# Shaping a minibinder for NrdR, edit by edit

NrdR is a bacterial transcriptional repressor that controls the genes for ribonucleotide reductases. The site considered here is built mostly from helices, with strands and loops alongside, and it mixes hydrophobic side chains with lysines and arginines.

The target sequence: MKCPFCGFLDSQVKDSRPSEDGLTIKRRRFCPDCGGRFTTYERIEMRELFVIKKGGDKRLFDPSKLLKSMQVAARKRPVDAEQLEEIVSRITKKLEKYGEGEITSQAVGQLVMNELLKIDQVAYVRYASVYKDFAEASDFGKFIENLNITKDE

The starting design, a 65-residue minibinder: MRYTIERIELIDDVYYVYLRSADGRRRGVIFFADPFGDVTREEAERLANIIINDPLLQRALIAPL

Predicted complex (target, then binder):
């Protein structure tokens, strides 16, 4: 690294210590050319994630909005709030790790539906109503027939 | 059950489609969560009309008030 005092390009790391959370590294450096000492900090630069809407416009991915959408779908259902938070965390980490910084809303919606189907069929159907077109309505009909959804009739 | 759409509200990225039965004795609501801004009011109305005209979708997706 360039010395800030004399411009020598090859300053040496003498000590490196991680922060308590492990996300920042503090490095003490020494310039062999001028004897200068200085400290640098290294941090993870997280890429922003964008959701590509229907029609092609972009929106910043917001995990809290995703969580809220799932809470609405699970309203009055026996679904633990921690289960929904864990699902959102898994999806967010997957998108951050494997994403190109952009993903379609349809693809995120499908990830959510896959998780909801595992935990509550009614929440799944409610969520799917936004993300399935009605060319697939026959699949919903079959799925609903197999659900144990009871209304007092 | 025959429903008509009474009003549509967008609150915190959720569409609430309020329904009234044709005989006026029952009310219901349909929720459309739209976390990505994919759904216009016109699309919410279109989806709601499909739901209220399909007996299986009514049962699954209309919540009582």
């Amino acid at each position: 690294m360039k010395c800030p005092f004399c411009g020598f390009l090859d300053s040496q790391v003498k000590d490196s210590r991680p922060s308590e959370d492990g996300l920042t590294i503090k490095r003490r450096r020494f310039c062999p050319d001028c004897g200068g000492r200085f400290t640098t900090y290294e941090r993870i630069e997280m890429r922003e994630l964008f959701v590509i809407k229907k029609g092609g416009d972009k929106r910043l991915f917001d995990p809290s909005k995703l969580l809220k959408s799932m809470q609405v779908a699970a309203r009055k259902r026996p679904v633990d709030a921690e289960q929904l938070e864990e699902i959102v965390s898994r999806i967010t980490k997957k998108l951050e790790k494997y994403g190109e910084g952009e993903i379609t809303s349809q693809a995120v919606g499908q990830l959510v539906m896959n998780e909801l189907l595992k935990i509550d069929q009614v929440a799944y159907v409610r969520y799917a109503s936004v993300y399935k077109d009605f060319a697939e309505a026959s699949d919903f009909g079959k799925f609903i027939e197999n659900l144990n959804i009871t209304k007092d009739e | 059950m025959r429903y008509t759409i009474e009003r549509i509200e967008l609150i915190d990225d959720v569409y609430y489609v309020y329904l009234r039965s044709a005989d006026g004795r029952r009310r219901g609501v349909i929720f459309f969560a739209d976390p990505f801004g994919d759904v216009t009011r016109e699309e919410a109305e279109r989806l709601a009309n499909i739901i209220i005209n399909d007996p299986l979708l009514q049962r699954a997706l209309i919540a009582p008030l």

All the structures and outcomes below were computed, by predicting each complex and assessing its interface, and none was measured. Each mutant was made from the best design so far, called the template, and compared with it.

At the start, the binder's third strand lay against the target's Ser69, Val72, Arg75 and Val130. The following loop reached the target around Lys53 and Ser105, while the binder's second helix met target Val125 and Arg126.

## 1. F36D

Predicted binding was weaker with F36D. In the template, this loop phenylalanine nestled among the target's Val51, Leu66, Ser105 and Val108. The aspartate mutant could not be placed reliably, but a small charged group is probably a poor substitute for a ring in such greasy surroundings.

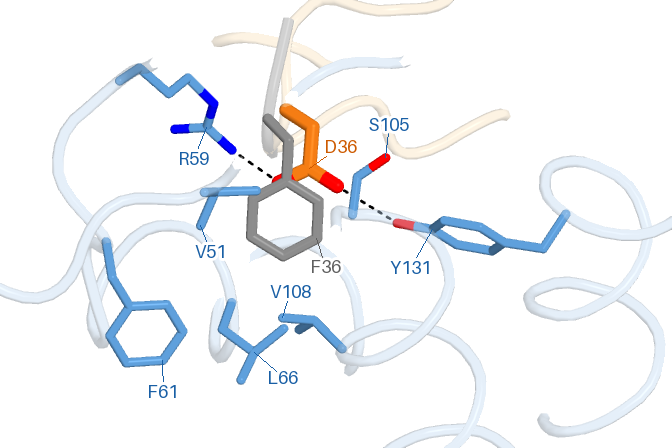
F36D, with the old side chain in gray, the new one in orange and target residues, including Val51, Leu66 and Val108, in blue. These views use one predicted model apiece and draw its polar contacts as dashes; the text counts only contacts that most of the models share.

## 2. F32V

The F32V mutant underperformed in silico. Phe32, on the binder's third strand, rested against target Val130, which the valine only grazed. Valine is hydrophobic and well suited to a strand, so the likely problem was its shorter reach.

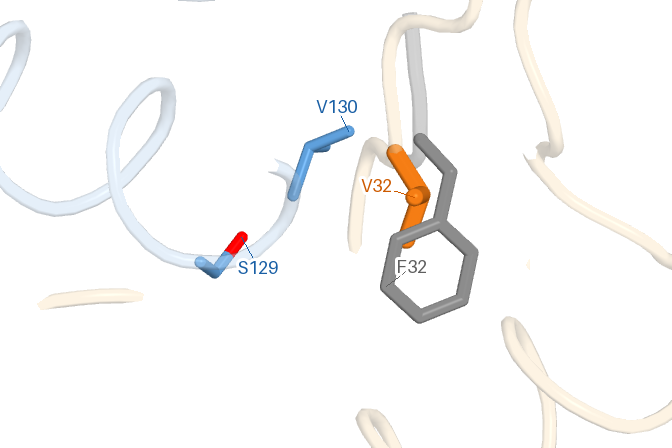
F32V beside target Ser129 and Val130.

## 3. F31K/P35I

The calculation strongly disfavored F31K/P35I. The binder's Phe31 had lain across target Val72 and Arg75, and its loop residue Pro35 against target Lys65 and Ser69. No dependable arrangement emerged for the mutant. Lysine may have been repelled by the arginine, and losing proline may have loosened the loop, but the two effects cannot be separated.

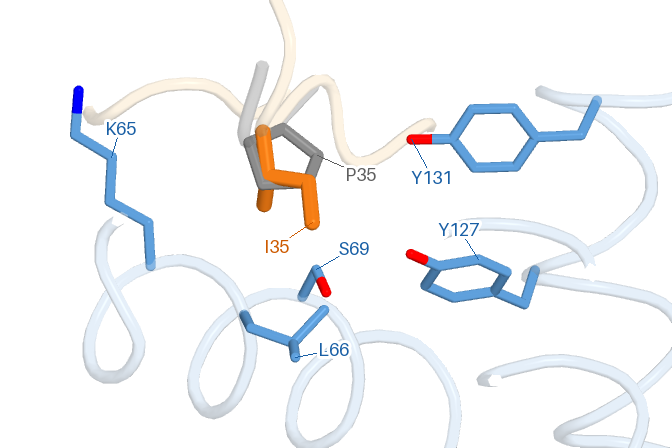
The P35I edit near target Lys65, Leu66 and Ser69.

## 4. F36Y/D38Y

Together, F36Y/D38Y were predicted to weaken binding. The binder's Asp38 had leaned on target Lys54 and hydrogen-bonded to both that residue's backbone and target Ser105. One edit replaced this compact acid with a bulky ring, while the other added a hydroxyl to the binder's Phe36. The mutant's placement was uncertain, so this result alone could not assign the cost to either.

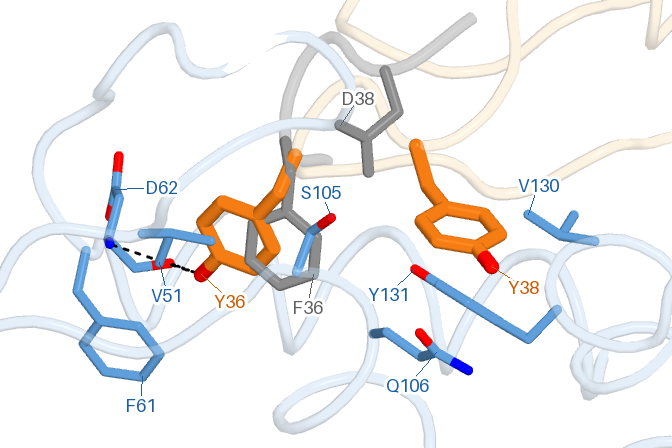
F36Y/D38Y among target residues including Val51, Ser105 and Tyr131.

## 5. R59E

R59E left predicted binding about the same and was not kept. Arg59, on the binder's second helix, only brushed target Lys151, and glutamate found no lasting partner. Elsewhere, binder Asp54 gained contact with target Ala137 as binder Phe36 lost contact with target Leu66. The position seems too peripheral for its charge to matter much.

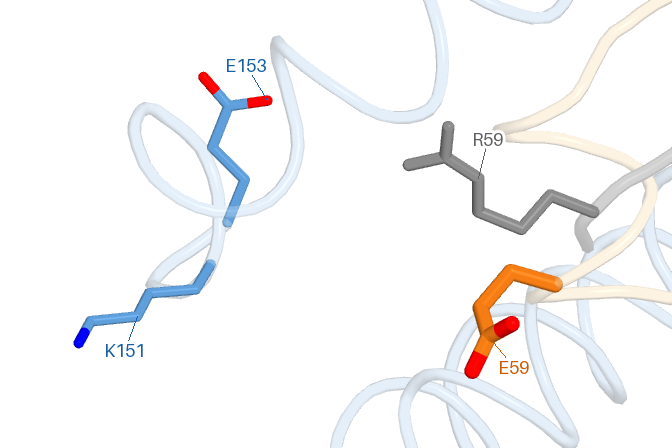
R59E with target Lys151 and Glu153.

## 6. D38N

The single edit D38N was disfavored by the calculation. Asparagine is nearly the same shape as aspartate, but it is neutral and swaps an accepting oxygen for a hydrogen-bond donor. That may have upset the bonds to the target's Lys54 backbone and Ser105, although the modelled complex was too uncertain to show it.

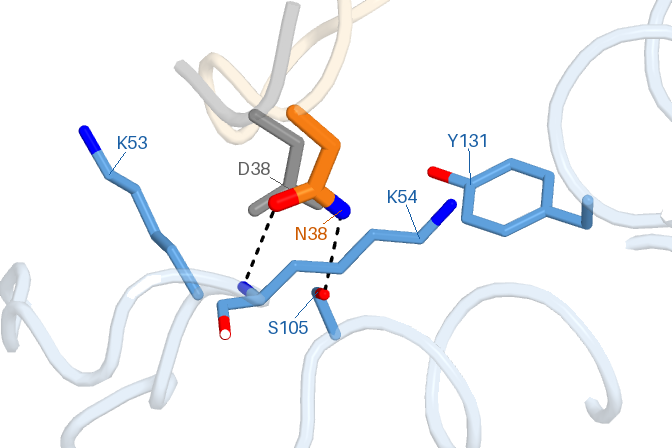
D38N near target Lys53, Lys54 and Ser105.

## 7. F31L/F36D

With F31L/F36D, predicted binding was far weaker. The binder gave up one ring against target Val72 and Arg75 and another beside target Val51 and Leu66, and no trustworthy binding geometry resulted. Since F36D alone had cost less, leucine at position 31 probably added to the damage, at least in this pairing.

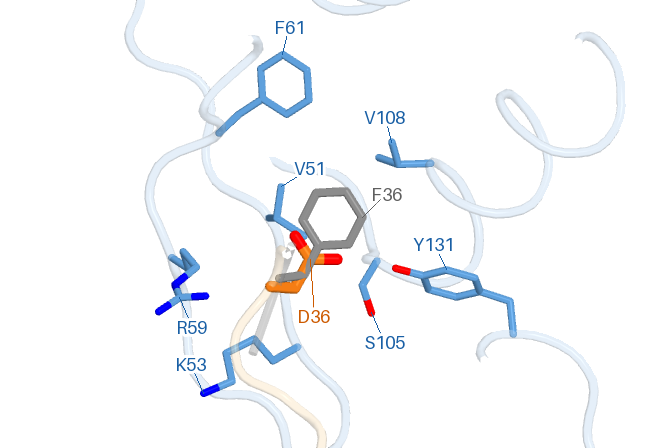
F36D, with the mutant laid onto the template's pose, near target Val51, Ser105 and Val108.

## 8. D38T

D38T underperformed the template in silico, leaving the starting design in place. How this mutant sat on the target was unresolved. Threonine can form hydrogen bonds, but its branched, uncharged side chain presumably could not reproduce aspartate's fit with target Lys54 and Ser105.

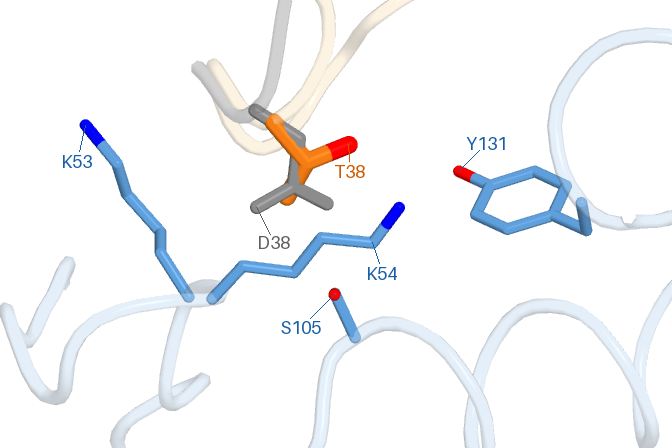
D38T alongside target Lys53, Lys54, Ser105 and Tyr131.

## 9. F31E

F31E was predicted to strengthen binding, and the mutant became the template. Like the phenylalanine before it, this strand glutamate lay against target Val72 and Arg75, but it also formed a salt bridge with the arginine. Its methylene groups apparently preserved enough packing while the carboxylate supplied a complementary charge that the ring lacked.

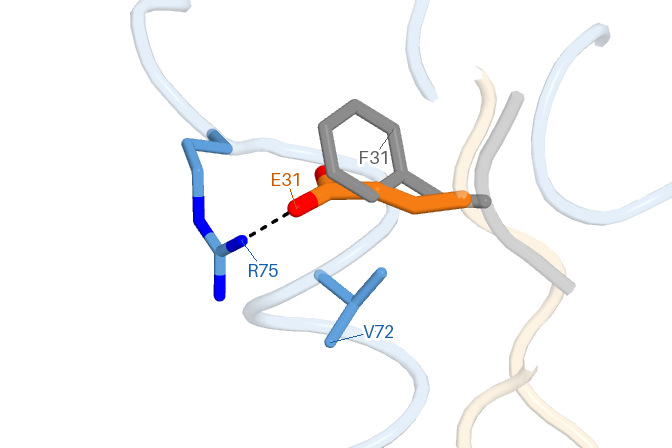
F31E with target Val72 and Arg75.

## 10. L61F

The calculation favored L61F, which was carried forward. On the binder's second helix, Leu61 had touched target Val125, Arg126 and Phe140. Phenylalanine kept those neighbors and also reached target Ser129, while binder Ala60 gained a backbone hydrogen bond to target Arg126. The broader ring seems to have filled this patch more completely.

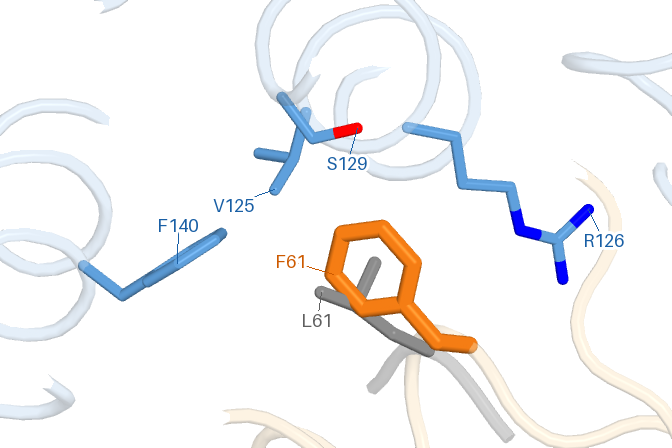
L61F among target Val125, Arg126, Ser129 and Phe140.

## 11. D38K

Predicted binding became much weaker with D38K. The loop aspartate had nestled against target Lys53 and Lys54, hydrogen-bonding to the latter's backbone and to target Ser105. Lysine lost all of this and lay on target Tyr131 instead. A new salt bridge from binder Asp13 to target Arg59 did not compensate. Placing a positive charge near two lysines probably compounded the loss of the bonds.

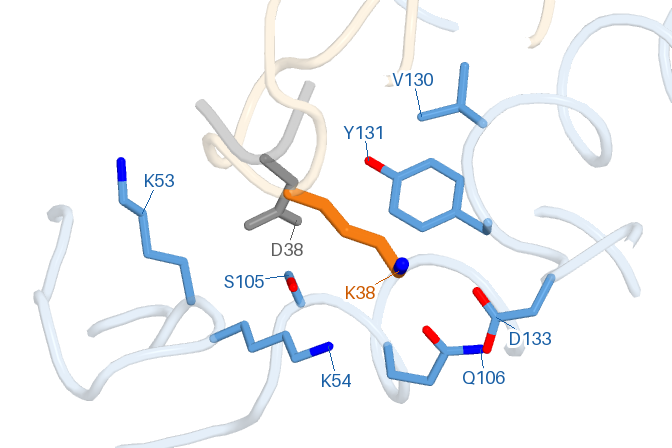
D38K with target residues including Lys53, Lys54, Ser105 and Tyr131.

## 12. A63N

A63N made little difference in silico, so the template stayed as it was. The alanine, in the binder's C-terminal loop, had no consistent partner. Asparagine settled against target Lys76, and the backbone of binder Pro64 hydrogen-bonded to the same lysine. Such polar contacts may only just repay the cost of displacing water.

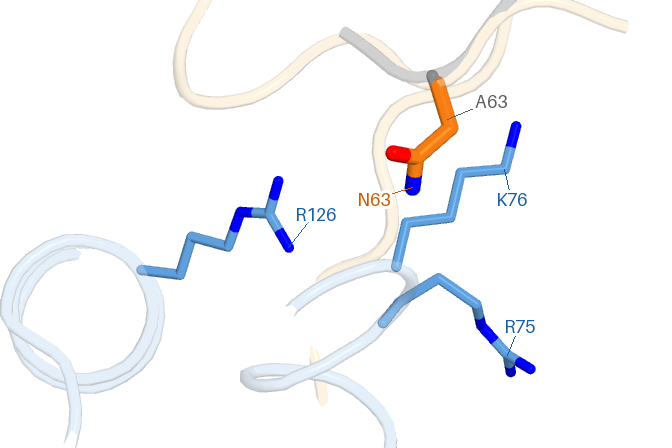
A63N near target Arg75, Lys76 and Arg126.

## 13. L56H/F61M

The pair L56H/F61M was disfavored by the calculation. In the binder's second helix, position 56 traded a glancing contact with target Ile144 for one with target Thr150. Binder Met61 held on to target Val125 and Arg126 but lost the ring's contacts with Ser129 and Phe140, and binder Val39 slipped off target Val130. Thinner packing is a plausible cause, though neither edit was tested alone.

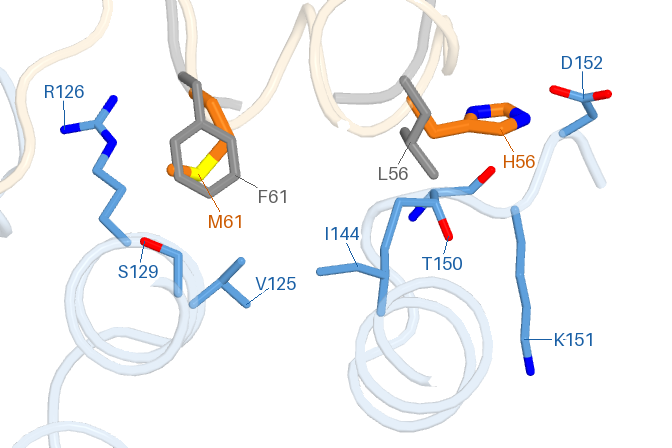
L56H/F61M with target residues including Val125, Arg126, Ile144 and Thr150.

## 14. A44V/A63N

A44V/A63N outperformed the template in silico, and both edits were kept. Position 44, in the binder's first helix, made no persistent target contact as either residue, and binder Asn63 only skimmed target Arg75, Lys76 and Arg126. Elsewhere, binder Leu57 gained packing against target Ile144. A63N alone had been neutral, which points to A44V or the combination, but the contacts offer no clear mechanism.

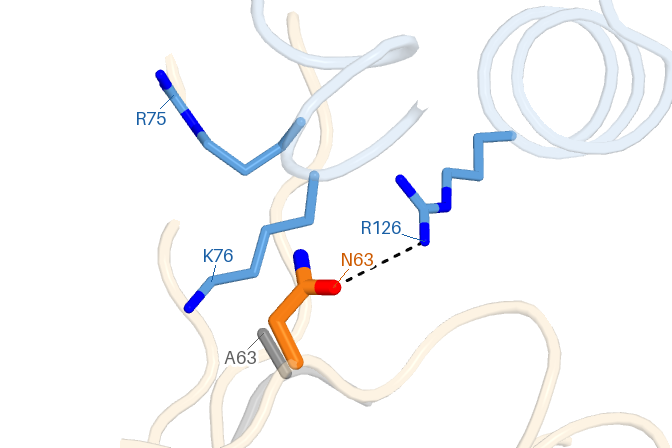
The A63N edit of this pair, beside target Arg75, Lys76 and Arg126.

## 15. D12E/D38S

Binding was predicted to weaken with D12E/D38S. The binder's loop residue Asp12 had made a backbone hydrogen bond to target Lys68, whereas glutamate stayed largely out of contact. Serine at position 38 lost the bonds to target Lys54 and Ser105, only just reaching Lys53 and Ser105, and binder Ile50 parted from target Glu136. The result fits the other replacements of Asp38, though D12E may have contributed.

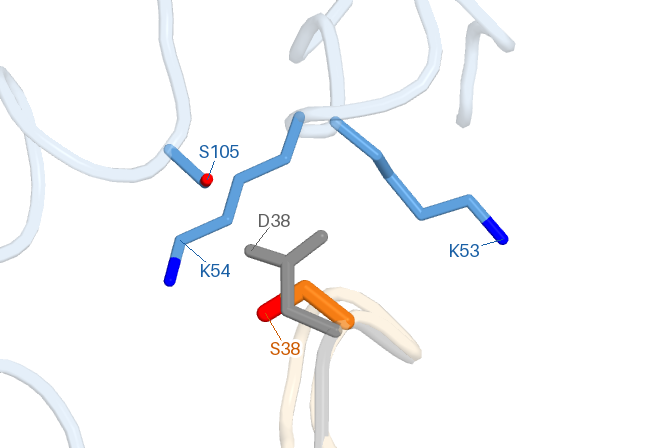
The D38S edit near target Lys53, Lys54 and Ser105.

## 16. V39M/A60I

Predicted binding was stronger for V39M/A60I, which became the template. In the binder's loop, Met39 rested on target Val130 just as valine had, and in its second helix, Ile60 kept the backbone hydrogen bond to target Arg126. Binder Leu57 lost its contact with target Ile144. Larger hydrophobic side chains may have fitted more snugly, but the contacts neither explain the gain nor single out an edit.

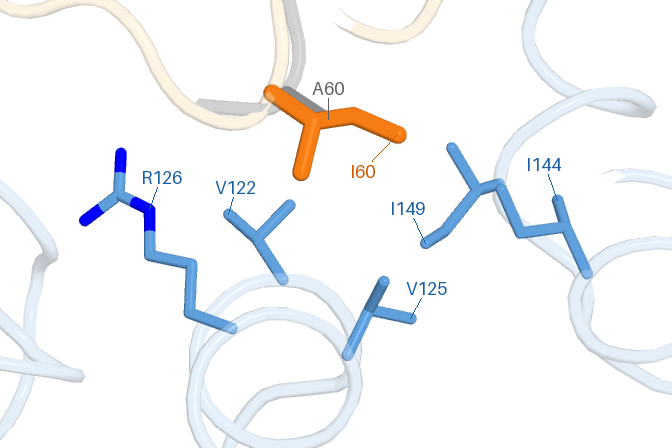
The A60I edit with target residues including Val122, Val125 and Arg126.

## 17. G37R

The calculation was essentially indifferent to G37R, and the edit was left behind. Glycine and arginine made the same hydrogen bond from the binder's loop backbone to target Lys53. That bond needs no particular side chain, which may be why so large a change was tolerated.

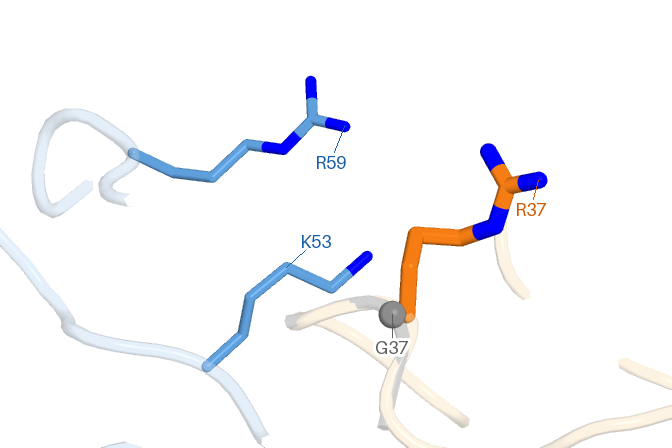
G37R beside target Lys53 and Arg59.

## 18. P35F

P35F underperformed in silico. The proline had sat against target Lys65 and Ser69. Phenylalanine lost the serine, touched target Asp62, Lys65 and Leu66, and made a backbone hydrogen bond to target Arg59. These contacts do not by themselves explain the decline; perhaps proline's rigidity helped hold the loop in shape.

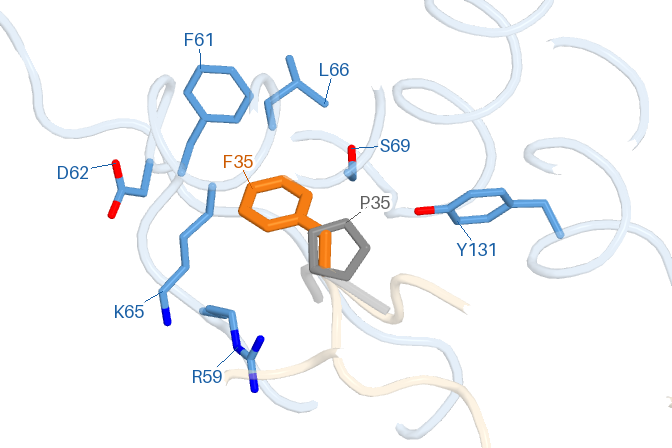
P35F among target residues including Arg59, Asp62, Lys65, Leu66 and Ser69.

## 19. F36Y

On its own, F36Y left predicted binding roughly unchanged and was not adopted. Tyrosine kept the loop's contacts with target Val51 and Ser105 but lost those with Leu66 and Val108. An aromatic ring seems to have been enough here. This also suggests that D38Y was the costly part of mutant 4, although that mutant had a different template.

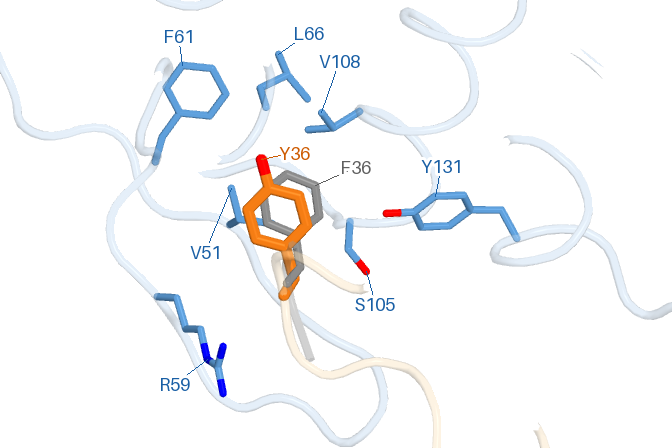
F36Y with target residues including Val51, Leu66, Ser105 and Val108.

## The final design

The best design in the series was mutant 16, which carried F31E/V39M/A44V/A60I/L61F/A63N relative to the start. Its predicted binding was far stronger than the starting design's, and its interface was modelled with confidence.

Its sequence: MRYTIERIELIDDVYYVYLRSADGRRRGVIEFADPFGDMTREEVERLANIIINDPLLQRIFINPL

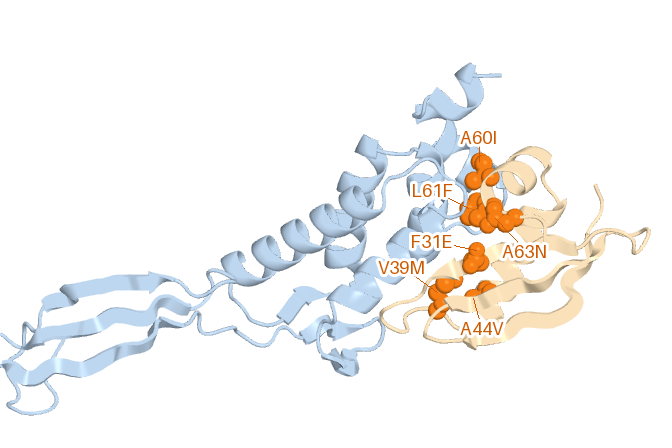
The whole final complex, with the target in pale blue, the binder in pale orange and side chains that differ from the start as orange spheres.

## What NrdR wants from a binder

In the binder's central loop, the predictions favor proline at 35, against target Lys65 and Ser69, and an aromatic ring at 36, in the patch formed by target Val51, Leu66 and Val108. At 38 they favor aspartate, bonded to the target's Lys54 backbone and Ser105. Every mutant that replaced it underperformed, even with the near match asparagine. Position 37 bonded through its backbone and accepted either glycine or arginine.

On the third strand, the calculation prefers glutamate at 31, which can both pack on target Val72 and pair with target Arg75. It also prefers a large hydrophobic residue at 32 to reach target Val130. On the second helix, phenylalanine at 61 did best against target Val125, Arg126, Ser129 and Phe140. The binder's Leu47, Ile50 and Leu57 also met target Phe140 in the final model, though they were never varied. Binder Met39 with Ile60, and Val44 with Asn63, were favored as pairs.

The predictions argue against an acid at 36, a small side chain at 32, a bulky replacement for the proline at 35 and, especially, a positive charge at 38. Extra contacts alone were no guarantee of a computed gain. The two single edits that helped both kept their existing packing and added an interaction suited to the neighboring target residues.